# Reading a nanobody interface with a DUF2017 protein

The target is a DUF2017 family protein from Verrucomicrobiota, or possibly one domain of it. The site is mostly helical and brings together residues from near both ends of the chain.

Target sequence: MRLVEAKDGLFVFHLAKRERALLTHVLKMFPVGSGPVAPLSKSGDEQKLAEHERSLEEALAEQRTEHKRLLDAFLGEQGRFAEDKSGFRLRLTTAQMDWLLRVLNEVRVGLWMKLGRPEELAPLVLAGQLDSVVAMEICALFQSRLLAALGGRQE

The binder is a nanobody, which starts from this sequence: EVQLLESGGGEVQPGGSLRLSCAASGFTVSINLMSWYRQAPGKQREWVSTIFYLGTTVYAESVKGRFTISRDNAKNTLYLQMSSLRAEDTAVYYCAKSGSLFMGDVTNPDNYDYWGQGTLVTVKP

This is the structural model for those sequences.
Amino acid sequence: MRLVEAKDGLFVFHLAKRERALLTHVLKMFPVGSGPVAPLSKSGDEQKLAEHERSLEEALAEQRTEHKRLLDAFLGEQGRFAEDKSGFRLRLTTAQMDWLLRVLNEVRVGLWMKLGRPEELAPLVLAGQLDSVVAMEICALFQSRLLAALGGRQE
Amino acid sequence: EVQLLESGGGEVQPGGSLRLSCAASGFTVSINLMSWYRQAPGKQREWVSTIFYLGTTVYAESVKGRFTISRDNAKNTLYLQMSSLRAEDTAVYYCAKSGSLFMGDVTNPDNYDYWGQGTLVTVKP
Repeated sequence: MRLVEAKDGLFVFHLAKRERALLTHVLKMFPVGSGPVAPLSKSGDEQKLAEHERSLEEALAEQRTEHKRLLDAFLGEQGRFAEDKSGFRLRLTTAQMDWLLRVLNEVRVGLWMKLGRPEELAPLVLAGQLDSVVAMEICALFQSRLLAALGGRQE
Repeated sequence: EVQLLESGGGEVQPGGSLRLSCAASGFTVSINLMSWYRQAPGKQREWVSTIFYLGTTVYAESVKGRFTISRDNAKNTLYLQMSSLRAEDTAVYYCAKSGSLFMGDVTNPDNYDYWGQGTLVTVKP
């Protein structure tokens, strides 16, 4: 993923075909780590507490659905990935850059939490967790590229 | 067209060192899972090491602490630094490119779609 142009708050990147496939794959994993709130116990106001927990879970599920819908619309926009001879061009505003950084971080952290918050990823590769480790590294790769483009304007 | 070209093999005394290179063309090393394998005479191909997108490395138990996988993204080249070489390290060494975005097992040679021709490493007394 290479920055081709940055002007007037617009960033243009060139992606190889494989880079688009990698990016699209990890973005489609969003959201990660959705799970129900487990009830703890039944005591005095347990019915009211349980009802509030269900209400919160429903609101969070709706928010995740809306964020997923917005992400799918972004990825499906005509011209979002403009084909050329050697791959694709991806045009992003600063706001879209910031939003993609957030999405990538939520996927990466969500996978990390599902793996048990490991201190190192290498042992998990041979323990049957290769796909999750690879997805986390792909997220971090694209985050690094987007951050470099945002910071590349400094002296 | 995908091509992998290994070099740097040769004869070495026990305890010696060698650095293998794998020059890649037709694809970008840094956005693929890259591995070293080896095959001793009369044996099956054996996984040696894998390097991941951000440079996470994993090693077969038999080579941990002695071998180091690395890459130079600017040269599109994969490396294997071998040290403390033993007679049992004698083999043809291959670099390999993963056949899919995500593999279930880096130690299964069927998960790789392109292989180099190999470079012979001989450790002699």

Every structure and outcome here comes from computation, and none has been measured. Each design makes one or two replacements in the running best and is compared with it. Residues are numbered sequentially along each chain, without an antibody numbering scheme.

## 1. F52→H

Is the F52→H variant a weaker or stronger partner for the target? Far weaker, the prediction says. In CDR2, F52 rests against the target's V125, L130 and V134. With histidine, the nanobody has no reliable modelled pose, perhaps because a polar ring is a poor match for this greasy patch.

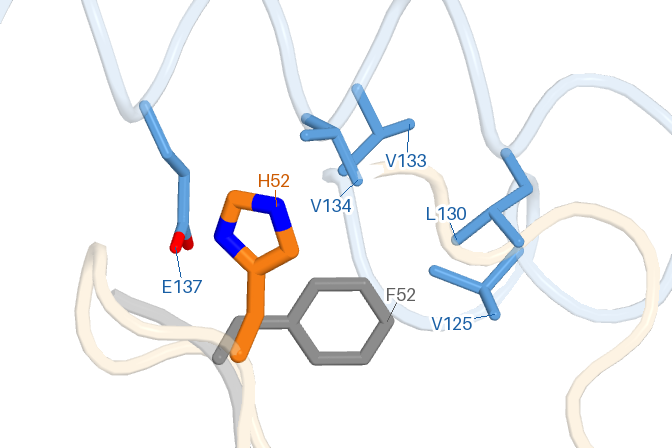
F52→H is overlaid on the earlier pose near target V125, L130, V133, V134 and E137, with the old side chain gray, the new one orange and target residues blue. Dashes in these pictures mark polar contacts in a single prediction; the text counts only contacts that most of the models share.

## 2. N32→Q

If we introduce N32→Q, should we expect the binder to improve? No, expect a steep decline. N32, in CDR1, lies against the target's R18 and hydrogen-bonds to it. Glutamine offers the same amide one carbon farther out, yet the binder's placement becomes uncertain, which suggests that reach matters here.

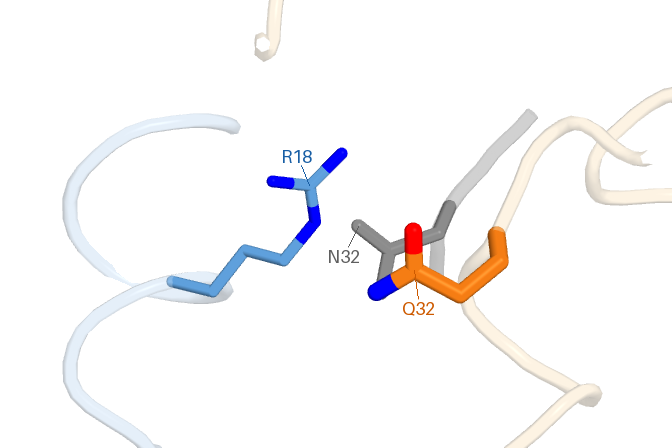
N32→Q is shown beside target R18.

## 3. V58→A

Does V58→A enhance binding to the target? No, it sharply reduces predicted binding. V58 in CDR2 sits against target A122 and V125. Alanine is probably too short to fill that space, and no convincing pose emerges. The starting design remains the running best.

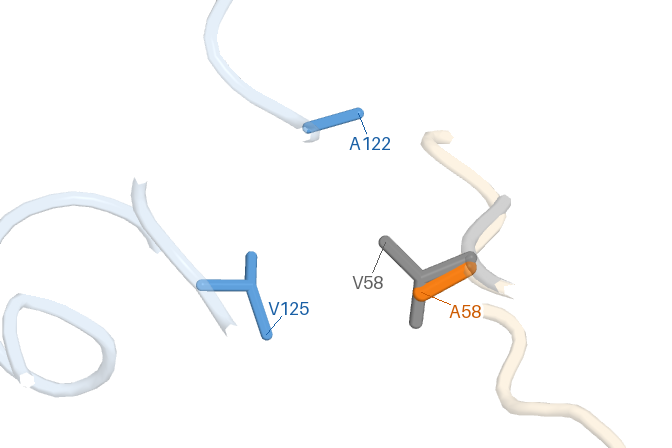
V58→A is overlaid on the earlier pose beside target A122 and V125.

## 4. G99→E

Does G99→E make a weaker or stronger partner? A much stronger one, by prediction. G99 in CDR3 has no consistent contact with the target, whereas E99 makes a backbone hydrogen bond with target R18. A negative charge near arginine may also help, although no salt bridge is seen. This design becomes the running best.

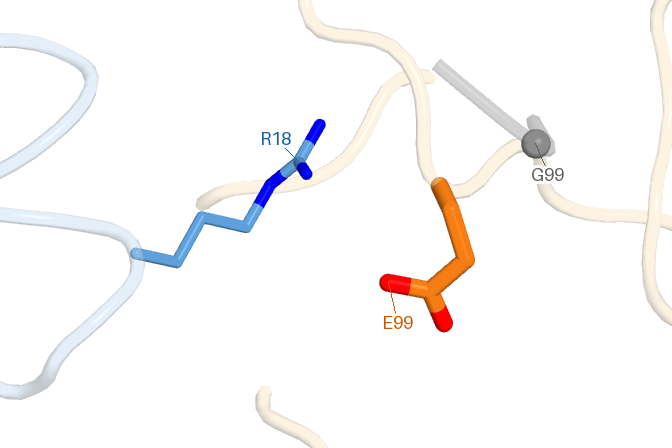
G99→E is shown with target R18.

## 5. Y53→L/G104→D

Should we expect Y53→L/G104→D to improve the binder? No, expect a large drop. In CDR2, leucine keeps the backbone hydrogen bond to target E137 but gives up tyrosine's packing against L22, V134, E137 and I138. In CDR3, aspartate loses glycine's backbone hydrogen bond to target D131.

CDR1 also sheds contacts with target R18 and E19. Both replacements remove interactions, so neither can take the blame alone.

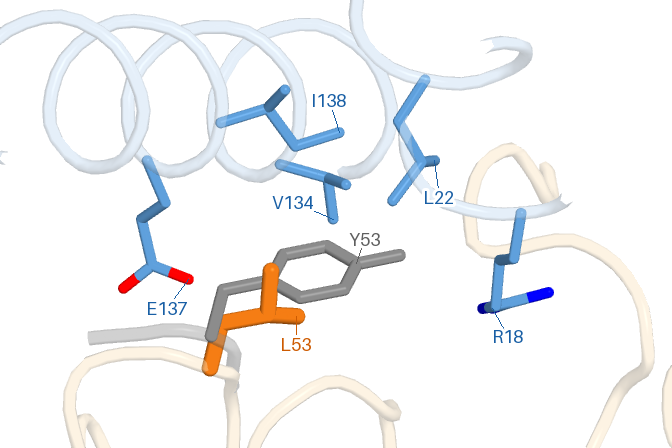
Y53→L is shown among target R18, L22, V134, E137 and I138.

## 6. I31→E

Does I31→E enhance binding? No, it reduces computed binding. I31 in CDR1 leans on target R18 and E19. Glutamate retains the backbone hydrogen bond to R18, but loses that packing and brings a negative charge close to E19, a plausible source of repulsion. The binder's N32, Y53 and L54 lose contacts too.

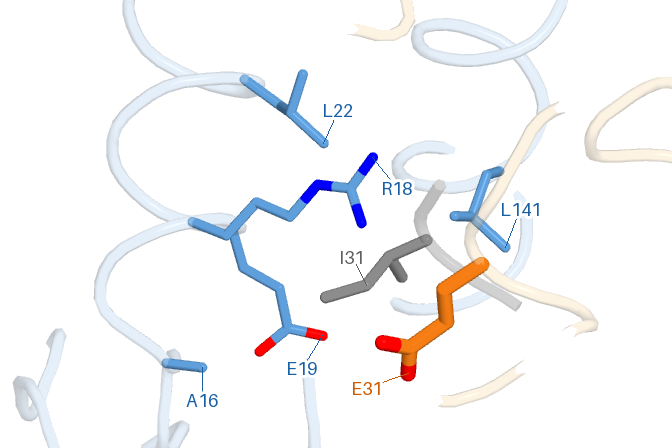
I31→E is shown near target A16, R18, E19, L22 and L141.

## 7. D105→L

Is the D105→L variant a weaker or stronger partner? Much weaker, as modelled. Aspartate and leucine both merely graze target L130, so the contacts do not explain the result. One possibility is that aspartate helps CDR3 hold its shape.

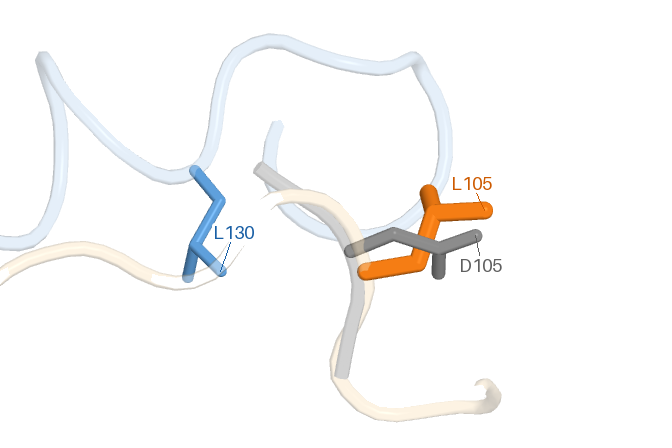
D105→L is shown next to target L130.

## 8. I31→E/F52→L

If we introduce I31→E/F52→L, should the binder improve? Yes, improvement is expected. E31 still sits near the like charge of target E19, but here it keeps the packing on R18 and E19. In the running best, F52 touches target V125, L130, V133, V134 and E137, while leucine retains only E137. The binder's L54 also loses touch with target A140.

Since I31→E alone hurts in design 6, the gain points to F52→L, at least alongside E31. Lost contacts do not explain a gain, though a smaller nonpolar side chain might let the loops settle more comfortably. Both replacements join E99 in the running best.

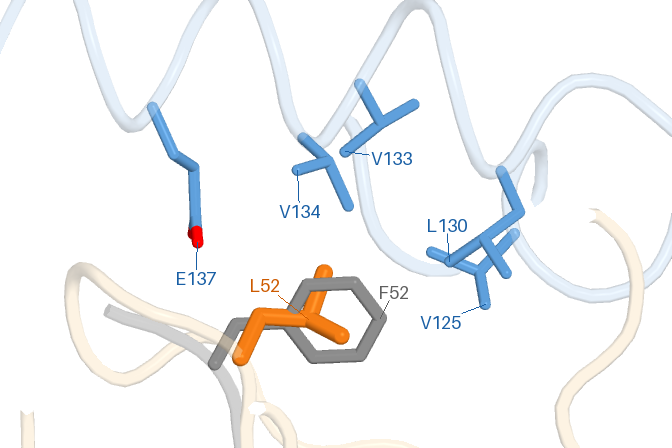
F52→L is shown with target V125, L130, V133, V134 and E137.

## 9. F102→Y/D105→I

Does F102→Y/D105→I enhance binding? No, predicted binding falls a long way. F102 in CDR3 nestles among target H25, D131, V134, A135 and I138. Tyrosine adds a hydrogen bond to H25 but loses A135, and the binder's M103 loses its backbone hydrogen bond to D131.

I105, like aspartate, only brushes target L130. Design 7 makes position 105 a suspect, but the two effects cannot be separated here.

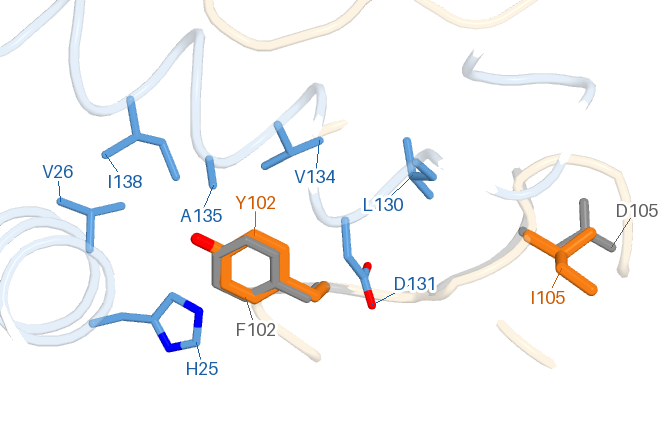
F102→Y/D105→I is shown with target H25, V26, L130, D131, V134, A135 and I138.

## 10. L33→W/L101→P

Is the L33→W/L101→P variant a weaker or stronger partner? Weaker, according to the prediction. In CDR1, tryptophan touches target V134 just as leucine does. In CDR3, proline keeps target L22 but lets go of R18 and A21, and the binder's E31 loses its hold on R18 and E19. Either the added bulk or proline's constrained backbone could be shifting the loops.

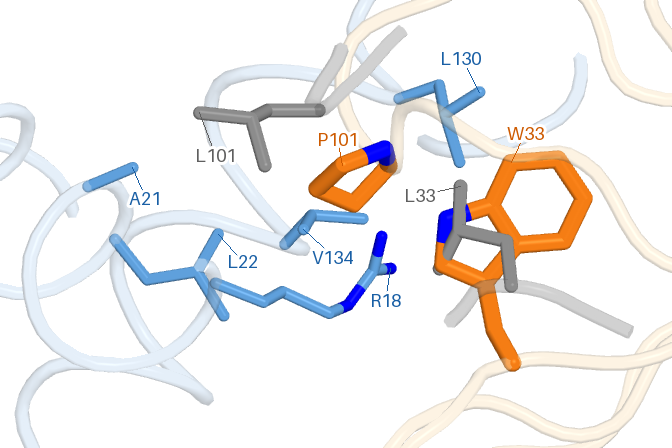
L33→W/L101→P is shown with target R18, A21, L22, L130 and V134.

## 11. G104→Y

Should we expect G104→Y to improve the binder? No, expect it to fare far worse. The backbone hydrogen bond to target D131 disappears, and tyrosine only skims L130 and D131. The binder's E31, L33 and Y53 also lose packing. Aspartate loses the same bond in design 5, so the loop may need glycine's small size or flexibility.

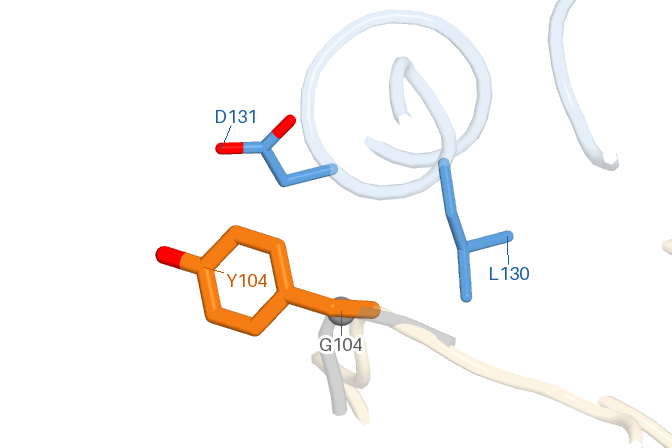
G104→Y is shown beside target L130 and D131.

## 12. F102→H

Does F102→H enhance binding? No, predicted binding is essentially unaltered. Histidine stays against target H25 but gives up D131, V134, A135 and I138. Elsewhere, some contacts with target R18 fade, while the binder's Y53 gains a hydrogen bond to it, L52 reaches target V134 and L101 reaches H25. These shifts may offset the losses. The running best keeps F102.

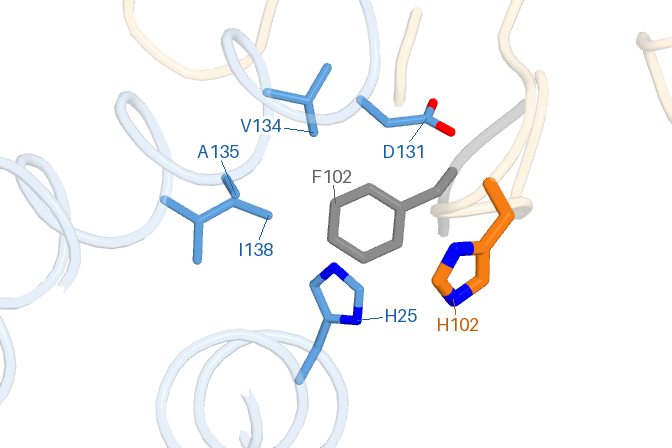
F102→H is shown among target H25, D131, V134, A135 and I138.

## 13. M103→A

Does M103→A make a weaker or stronger partner? A weaker one, as computed. M103 and its neighbor G104 both lose their backbone hydrogen bonds to target D131, and alanine makes only glancing contact with L130. Methionine's side chain may help position this stretch of CDR3 so that those bonds can form.

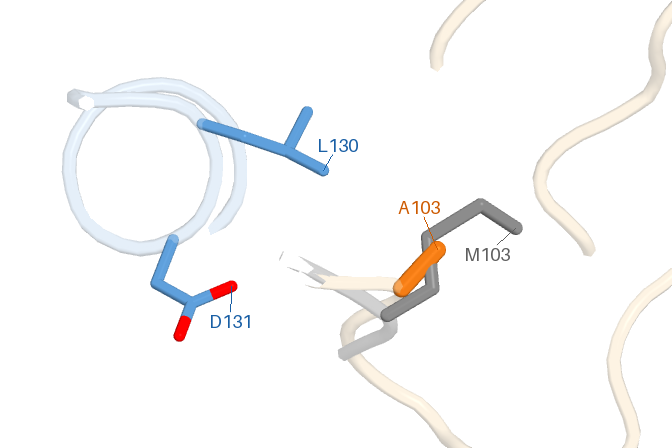
M103→A is shown near target L130 and D131.

## 14. E99→D/S100→E

If we introduce E99→D/S100→E, should the binder improve? No, expect no meaningful change. Both CDR3 positions keep their backbone hydrogen bonds with target R18, which may be why the new side chains are tolerated. The binder's E31 loses packing on R18 and M103 loses its bond to target D131, with no clear net cost. Neither replacement is carried forward.

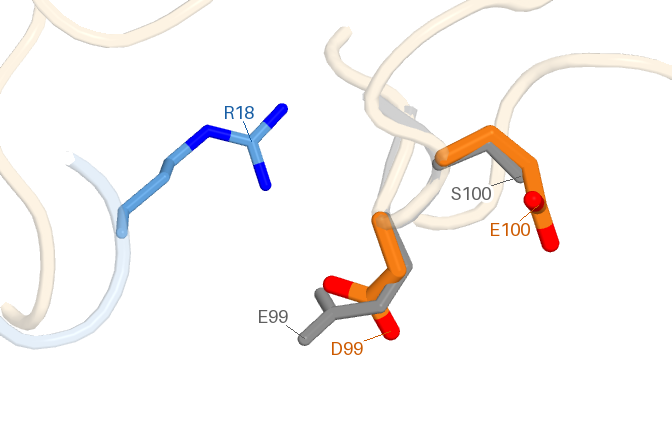
E99→D/S100→E is shown with target R18.

## 15. T56→E

Does T56→E enhance binding? No, modelled binding stays about the same. T56 in CDR2 touches target A122 and hydrogen-bonds to E137. Glutamate keeps the A122 contact but loses the hydrogen bonding, and the binder's F102 slips off target I138. The contacts leave it unclear why this costs so little. T56 stays.

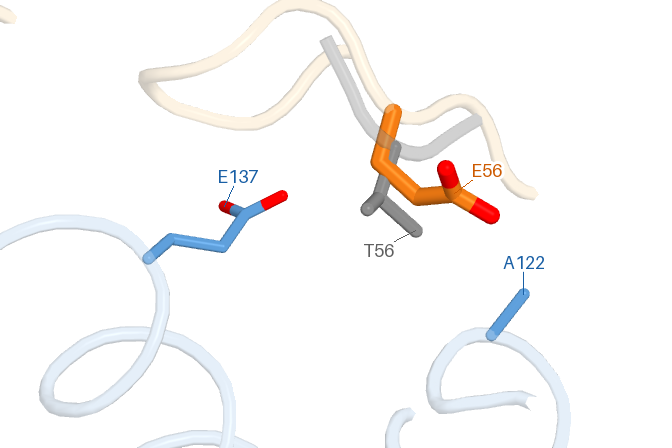
T56→E is shown beside target A122 and E137.

## 16. V106→I

Is the V106→I variant a weaker or stronger partner? Neither, the prediction suggests. V106 in CDR3 rests on target L130, and the larger isoleucine also reaches V125 and L126. Touching more of this nonpolar patch brings no evident benefit, so the running best keeps valine.

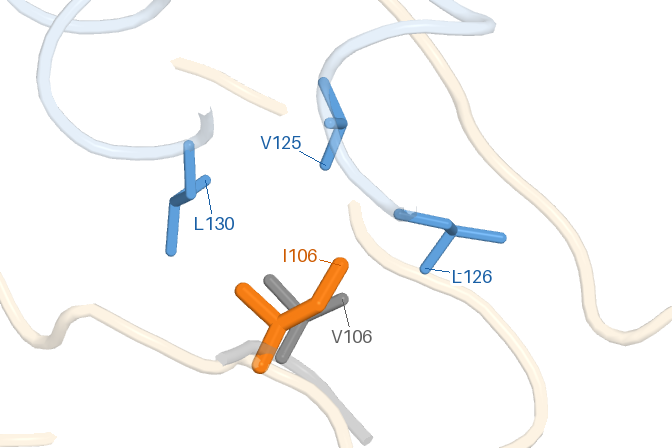
V106→I is shown with target V125, L126 and L130.

## 17. E31→W

If we introduce E31→W, should we expect the binder to improve? Yes, improvement is expected. Tryptophan no longer packs against target R18 but keeps the backbone hydrogen bond, and it spreads across M1, E19, L22, L141 and F142. The binder's Y53 gains a hydrogen bond to R18.

The benefit probably comes from covering a largely nonpolar surface while removing the like charge beside E19. W31 enters the running best.

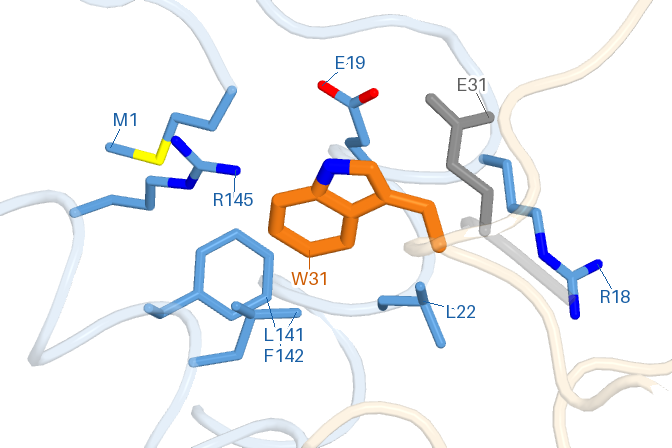
E31→W is shown among target M1, R18, E19, L22, L141, F142 and R145.

## What this target wants from a binder

The best design overall is design 17, which carries I31→W/F52→L/G99→E relative to the start. It is predicted to be a far better binder than the starting design, with a confidently modelled interface.

Final sequence: EVQLLESGGGEVQPGGSLRLSCAASGFTVSWNLMSWYRQAPGKQREWVSTILYLGTTVYAESVKGRFTISRDNAKNTLYLQMSSLRAEDTAVYYCAKSESLFMGDVTNPDNYDYWGQGTLVTVKP

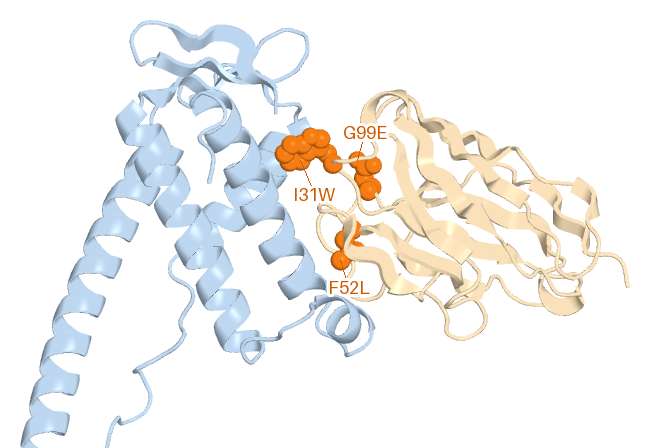
The whole final complex is shown with the target pale blue, the binder pale orange and the side chains that differ from the start as orange spheres.

The predictions favor a binder that surrounds target R18 with hydrogen bonds, here from positions 31, 32, 53, 99 and 100. Position 32 prefers asparagine to glutamine. Position 99 does much better with glutamate than with glycine, and aspartate is tolerated there alongside E100. Backbone hydrogen bonds also tie CDR2 to target E137 and CDR3 to target D131, the latter apparently depending on the binder's M103 and G104.

For the target's nonpolar surfaces, the predictions favor hydrophobic side chains of a suitable size: a broad tryptophan at binder position 31, leucine at 52 and valine at 58. The binder's Y53, L54, L101 and F102 supply much of the remaining packing, although histidine serves about as well at 102. Positions 56 and 106 also allow some latitude.

The replacements to avoid are histidine at 52, alanine at 58 or 103, a bulky residue at 104 and a greasy one at 105. An acid at 31, next to target E19, is workable with L52 but less favored than tryptophan. Across this site, the predictions appear to reward fit and loop shape more than extra contact alone.